# Nanobody mutations against a DUF4387 domain-containing protein

The surface covered by this nanobody took in several helical stretches, a short loop linking two of them, a proline-bearing loop near the C terminus and the N-terminal residue. It belonged to a DUF4387 domain-containing protein from Actinomycetota. All structures and binding changes here came from a model's predictions of each variant's interface, and none was measured.

Target sequence: METLRDLAKTLRSKNCDPFNTTFDVFFDDPHTYRRVKESGAINAADIAAMYGIQPDQVLGIYFLDGAMAFKVTIVKDIPSSDPDCKDVFGAHQHLQLSNVPIPERSCQ

Starting nanobody: DVQLVESGGGLVQPGGSLRLSCAASESGYLTALMAWYRQGPGEQRELVAVIYSTGRTAYADSVKGRFTISRDNAKNMVYLLMSNLRPEDTAVYYCNRFQGGPWGQGTQVTVSS

The predicted pose of the binder on its target:
């Protein structure tokens, strides 16, 4: 089963502030980029489900065709009073997205 | 808390078919990303199939062409149709959110002559 990690060249995350996390995903192959873009796997409802947030907490999903990249920004709930969760565990934040299996192209 | 109940498992001969069902205690819970997992004796739990809110699907290579995940939002159900079953498909099958928890009891599938 091919995952976003298997298909992407680079996948990273960073905290933009105490409540916002941005994921950046880069590809080096236009066919792979279009497969992921057209897969239907990258959407607000499903990203919200995998992160335990509401769909309106997915602030944006941007596909940048010229760069063969996409960007997702989420706002996290206030699950804890830990405003310092901006550390290396940011790597854990993109693991859920990186592990998502990407559907094959609809055979055309 | 949402509770997930798997059903439809059983004993079946090689080459046989089964349809597993997954029900949720809350309406609408199954409309987002859902997955089927399985765990064989002494093995780690492995992802078998996923279905996205859009209806798009992905499968483990070991089950491609034999298993079909589907969802019926009107009935609040997710299914796994298993065809051409093999002894290595013997496992407890679980439904869950992708990378979610806690797990239900699962449903046992045993493929044996």
């Amino acid at each position: 089963m091919e995952t976003l990690r298997d298909l992407a060249k680079t996948l990273r995350s960073k905290n933009c502030d105490p409540f916002n996390t941005t994921f950046d995903v880069f590809f080096d192959d236009p066919h792979t980029y279009r497969r992921v873009k057209e897969s239907g796997a990258i959407n607000a409802a499903d990203i919200a489900a995998m992160y335990g947030i509401q769909p309106d907490q997915v602030l944006g999903i941007y596909f940048l065709d010229g760069a063969m990249a996409f960007k997702v920004t989420i706002v996290k709930d206030i699950p804890s009073s830990d405003p310092d969760c901006k550390d290396v565990f940011g790597a854990h934040q993109h693991l859920q997205l990186s592990n998502v299996p990407i559907p094959e192209r609809s055979c055309q | 808390d949402v509770q997930l109940v798997e059903s439809g498992g059983g004993l079946v001969q090689p080459g046989g078919s089964l349809r597993l069902s997954c029900a949720a205690s809350e309406s609408g819970y199954l409309t987002a990303l859902m997955a089927w997992y399985r765990q064989g004796p002494g093995e780690q739990r492995e992802l078998v199939a996923v279905i996205y809110s859009t209806g798009r699907t992905a499968y483990a290579d070991s089950v491609k062409g034999r298993f079909t995940i589907s969802r019926d939002n009107a009935k609040n159900m997710v299914y796994l149709l298993m065809s051409n079953l093999r002894p290595e498909d013997t496992a407890v099958y679980y439904c869950n959110r992708f990378q979610g928890g806690p797990w239900g009891q699962g449903t046992q599938v045993t493929v044996s002559s």

Residues are numbered sequentially along each chain, without an antibody numbering scheme. Each variant was built on and compared with the template, meaning the best design up to that point.

## S53V

The S53V variant was predicted to bind far more weakly than the template. Binder S53, in CDR2, had hydrogen-bonded to target N43 and D46, with its backbone also bonding to D46. With valine, the model could not place the binder reliably. A branched side chain may have been too bulky for this polar spot.

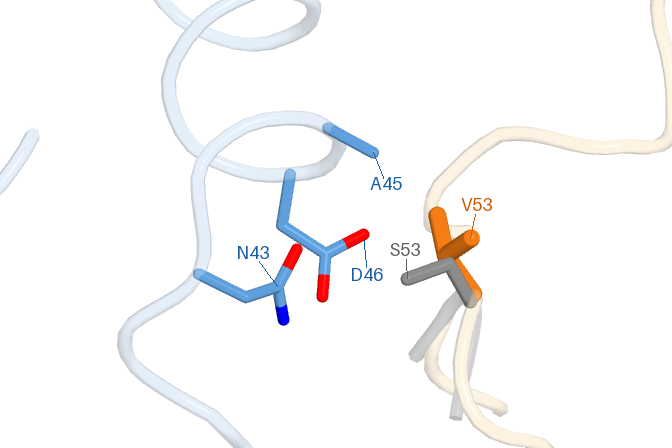
Binder S53V beside target N43, A45 and D46, with the old side chain in gray, the new one in orange and target residues in blue. Only one of the repeated predictions is pictured each time, with dashes for its possible hydrogen bonds; the text counts only contacts that most of the models share.

## F98L

When F98L was applied, predicted binding stayed about flat. In CDR3, the phenylalanine had rested against target N99, V100 and P101. Leucine kept V100 and P101, which was apparently enough, although binder Y52 also lost its contact with V100. The mutation was not kept.

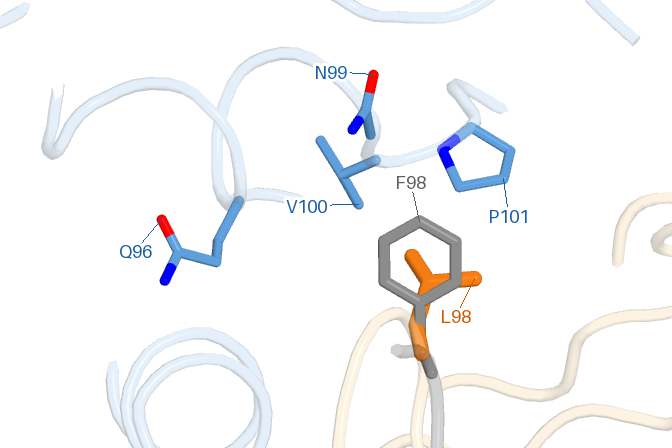
Binder F98L with target Q96, N99, V100 and P101.

## Y52N

Y52N gave a much looser binder in the model. The CDR2 tyrosine had lain against target A41, D46, V100 and P103 and hydrogen-bonded to the backbone of P101. Asparagine only grazed this pocket, probably being too small and polar to fill it. New contacts from binder A58 to target M1 and binder F98 to target M50 did not compensate.

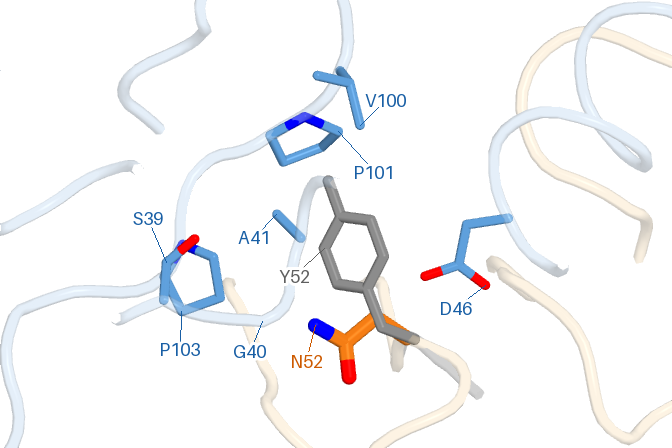
Binder Y52N with target A41, D46, V100, P101 and P103.

## Q99N

With Q99N, the predicted hold on the target tightened. The shorter CDR3 amide still lay against target Q96 and hydrogen-bonded to its backbone, but gave up the glutamine's bond to target N99. These contacts did not explain the gain. The variant became the template.

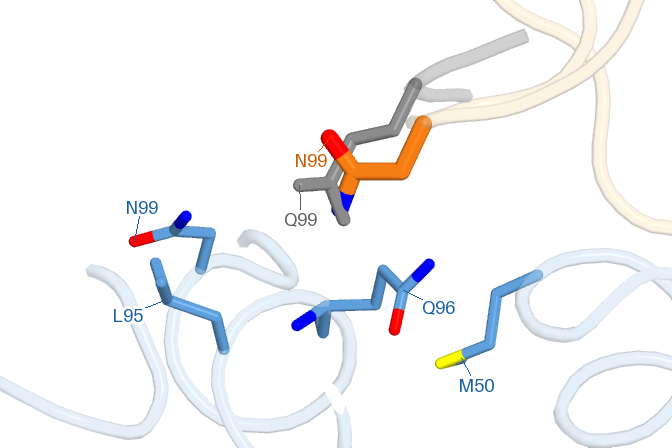
Binder Q99N with target M50, L95, Q96 and N99.

## T57V, A58W and N99F

For the variant with T57V, A58W and N99F, expected binding was far weaker than the template's. In CDR2, position 57 still only brushed target P103, while W58 pressed against target M1 and P101. Binder L47 and V50 lost their respective contacts with those residues, suggesting that the tryptophan displaced them. Binder F99 touched target Q96 and N99 but lacked the hydrogen bond to the Q96 backbone. No single mutation could be blamed.

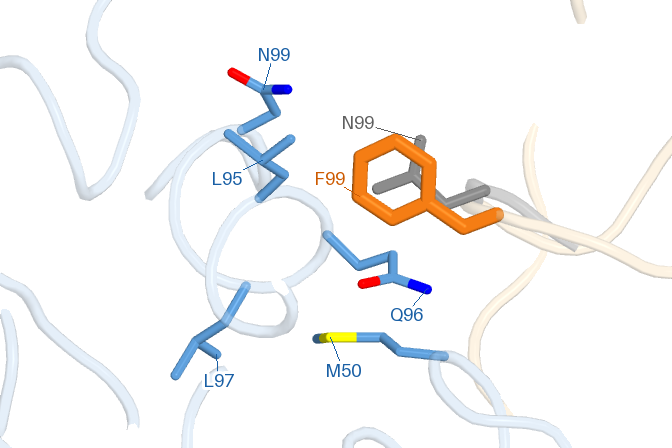
Binder N99F with target M50, L95, Q96 and N99.

## L33R

The L33R variant was computed to bind far more weakly than the template. Binder L33, in CDR1, had rested on target D46 and M50, with a backbone hydrogen bond to D46. Arginine left no reliable binding pose. Despite the nearby aspartate, this site seemed poorly suited to a long, charged side chain.

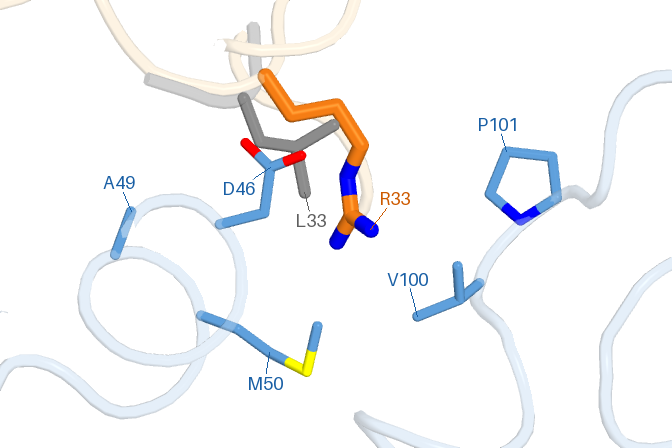
Binder L33R with target D46, A49, M50 and V100.

## L33F

With L33F applied instead, predicted binding held roughly level. Phenylalanine preserved the leucine's contacts with target D46 and M50 and the backbone bond, suggesting room for a larger hydrophobic group. Binder Y52 and F98 also reached M50, while binder N99 lost its bond to the target Q96 backbone. The template kept leucine.

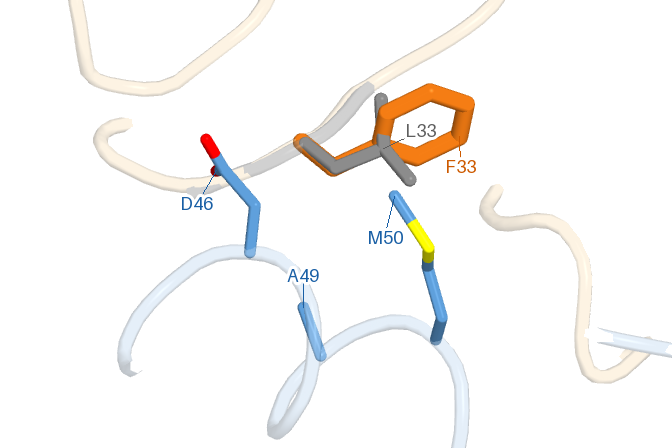
Binder L33F with target D46, A49 and M50.

## R56L

R56L produced a looser binder than the template in the prediction. The CDR2 arginine had hydrogen-bonded to the backbones of target E38, S39 and E104 while lying against S39 and P103. Leucine merely skimmed S39. It lacks arginine's reach and side-chain hydrogen-bond donors, which probably accounted for the loss.

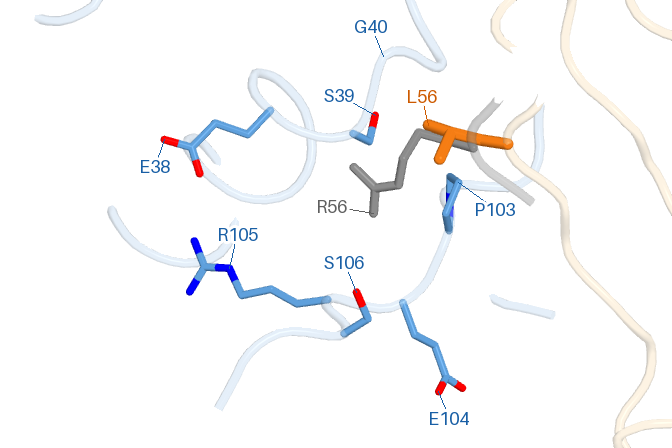
Binder R56L with target E38, S39, P103 and E104.

## A32V, G55D and N99Q

With A32V, G55D and N99Q together, the modelled hold tightened. In CDR1, V32 settled against target A45 and A49, which alanine had hardly reached. Position 55, in CDR2, made no consistent target contact before or after. The restored binder Q99 only brushed target L95, Q96 and N99, without the bond to the Q96 backbone, and binder L33 lost target M50. Valine's added nonpolar contact was a plausible cause, but no variant isolated it. All three mutations entered the template.

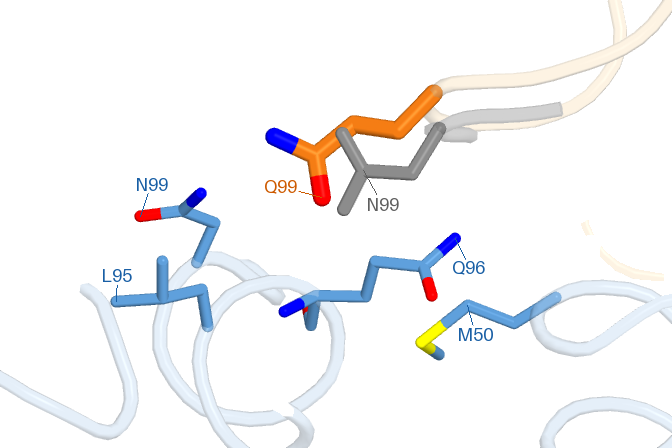
Binder N99Q with target M50, L95, Q96 and N99.

## Y52V

For Y52V, expected binding was weaker than the template's. Valine kept target A41 but lost the tyrosine's contacts with D46 and P103 and its bond to the P101 backbone. Binder R56 also let go of target S39. Hydrophobicity alone seemed insufficient without the ring's span.

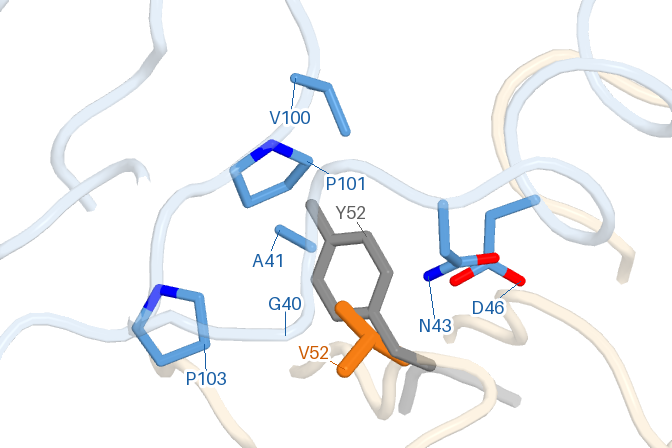
Binder Y52V with target A41, D46, P101 and P103.

## L33F, S53D and F98Y

The variant combining L33F, S53D and F98Y was predicted to bind far more weakly, and no dependable pose emerged. The original residues had anchored the binder to target N43, D46 and the stretch from N99 to P101. L33F had been tolerated on an earlier template, so suspicion fell on the other two. Binder D53 would put a negative charge beside target D46, and Y98 would bring a hydroxyl to a largely nonpolar patch. Neither was tested alone.

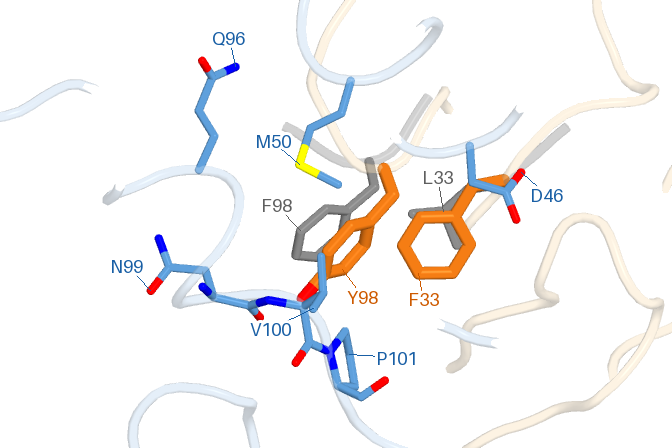
Binder F98Y and L33F, laid onto the template's pose, with target D46, M50, N99, V100 and P101.

## Y52F

When Y52F was applied, predicted binding went up. Removing the hydroxyl cost the hydrogen bond to the target P101 backbone, but the ring kept A41, D46 and P103 and now also lay against V100 and P101. Binder L33 and F98 both gained contact with target M50. The pocket apparently valued a snug aromatic ring over the polar bond. This variant became the template.

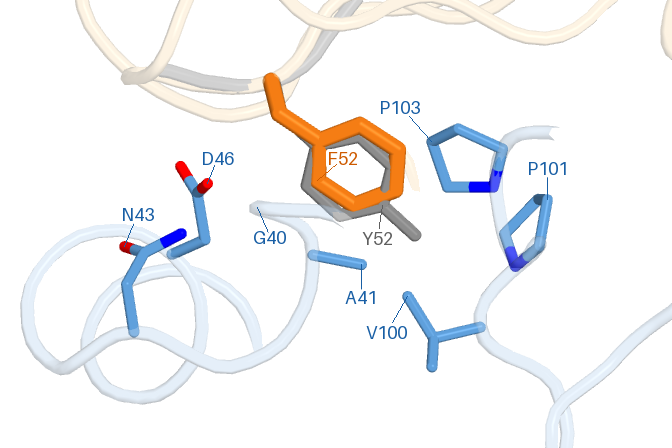
Binder Y52F with target A41, D46, V100, P101 and P103.

## L33D

L33D yielded a far looser predicted binder, which the model could not position with confidence. Aspartate replaced the leucine that had covered target D46 and M50, and would probably repel the former while offering little to the latter. Charges of both signs had now fared badly here.

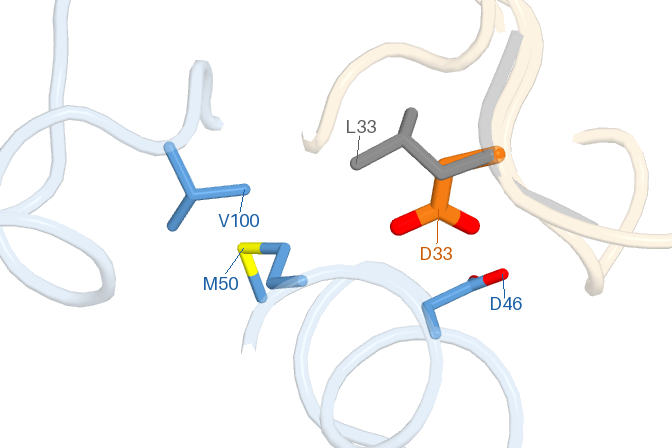
Binder L33D, laid onto the template's pose, with target D46, M50 and V100.

## F52L, R56W and R97L

With F52L, R56W and R97L, the computed hold loosened sharply. Binder L52 retained only target A41 from the ring's pocket. W56 lay against target P103 but lost the arginine's bonds to the E38, S39 and E104 backbones, and binder T54 came away from target G40. Position 97, in CDR3, only grazed target A49 either way. The losses at 52 and 56 echoed the single mutations there, though their shares could not be separated.

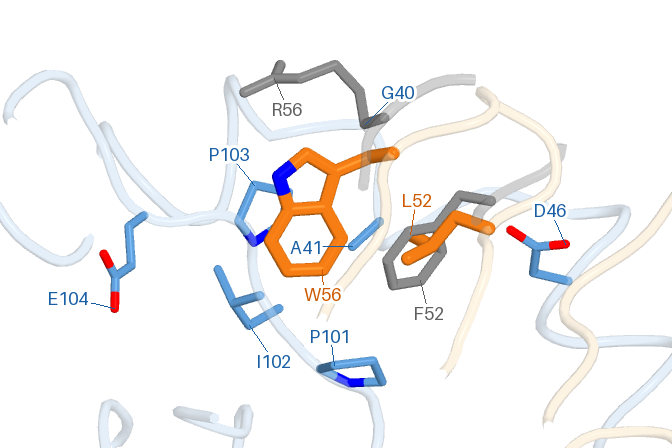
Binder R56W and F52L with target A41, D46, P101, P103 and E104.

## S53A

For S53A, expected binding was about on par with the template's. Alanine lost the serine's side-chain bonds to target N43 and D46 but kept the backbone bond to D46. Binder T54 gained contact with N43, while binder Q99 lost target Q96. The hydroxyl thus looked dispensable, pointing to bulk as valine's earlier problem. The template kept serine.

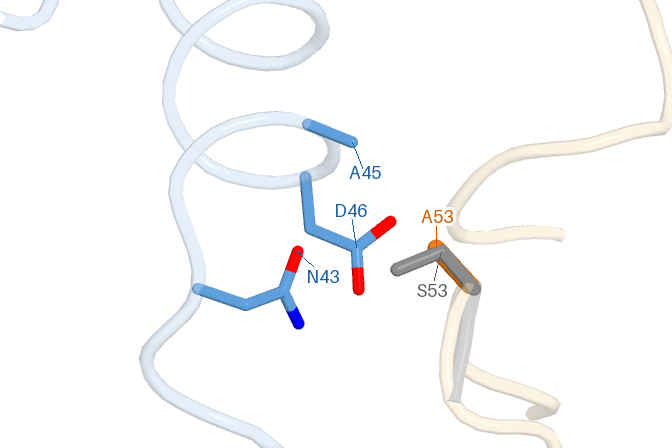
Binder S53A with target N43, A45 and D46.

## T54Y, A58F and Y59L

The variant carrying T54Y, A58F and Y59L, all in CDR2, was predicted to bind far more weakly. Y54 traded threonine's bond to the target G40 backbone for bonds to those of S39 and A41. F58 added target P101 to its contact with M1, and L59 lost the tyrosine's faint touch on M1. Meanwhile, binder S53 lost its bond to target N43, and binder R56 its bonds to target E38 and S39. The new rings may have unsettled the loop, but no mutation was isolated.

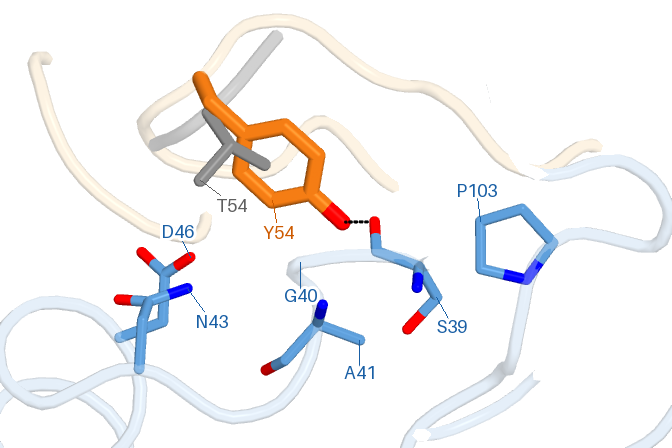
Binder T54Y with target S39, G40, A41 and N43.

## L33I

When L33I was applied, predicted binding was essentially unchanged. Isoleucine reproduced leucine's contacts with target D46 and M50, including the backbone bond to D46, so the site seemed to accept several hydrophobic shapes. The mutation was not kept.

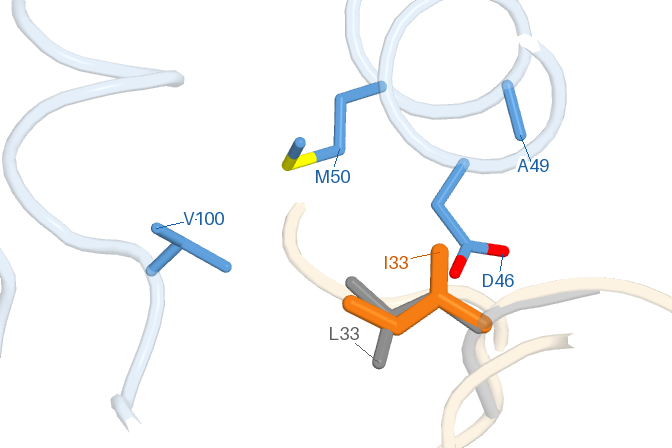
Binder L33I with target D46, A49, M50 and V100.

## The final design

The best design was the template established by Y52F. It differed from the start by A32V, Y52F and G55D, with position 99 back at glutamine. Its predicted binding was far stronger than the starting nanobody's, and its interface was modelled with confidence.

Final sequence: DVQLVESGGGLVQPGGSLRLSCAASESGYLTVLMAWYRQGPGEQRELVAVIFSTDRTAYADSVKGRFTISRDNAKNMVYLLMSNLRPEDTAVYYCNRFQGGPWGQGTQVTVSS

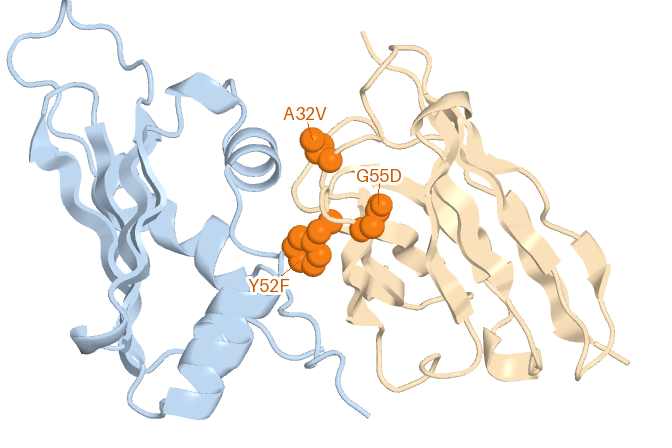
The final complex, with the target in pale blue, the binder in pale orange and side chains that differ from the start as orange spheres.

## What this target wants

The predictions favored an aromatic ring at binder position 52, phenylalanine above tyrosine, filling the pocket of target A41, D46, V100, P101 and P103. They favored arginine at 56 to bond with the target backbone at E38, S39 and E104. Around target D46, whose bonds to the binder backbone were a recurring feature, they called for a hydrophobic residue at 33 (leucine, isoleucine or phenylalanine) and a small one at 53 (serine or alanine).

Phenylalanine or leucine served at binder position 98, against target V100 and P101, and both improving variants that altered position 99 placed an amide there, near target Q96. Valine at 32, against target A45 and A49, looked useful, though it arrived with other mutations.

The predictions argued against charge at binder position 33, valine at 53, smaller side chains at 52 and hydrophobic replacements at 56. Large aromatics at 54 or 58 also deserved caution, although they were only tried in combinations.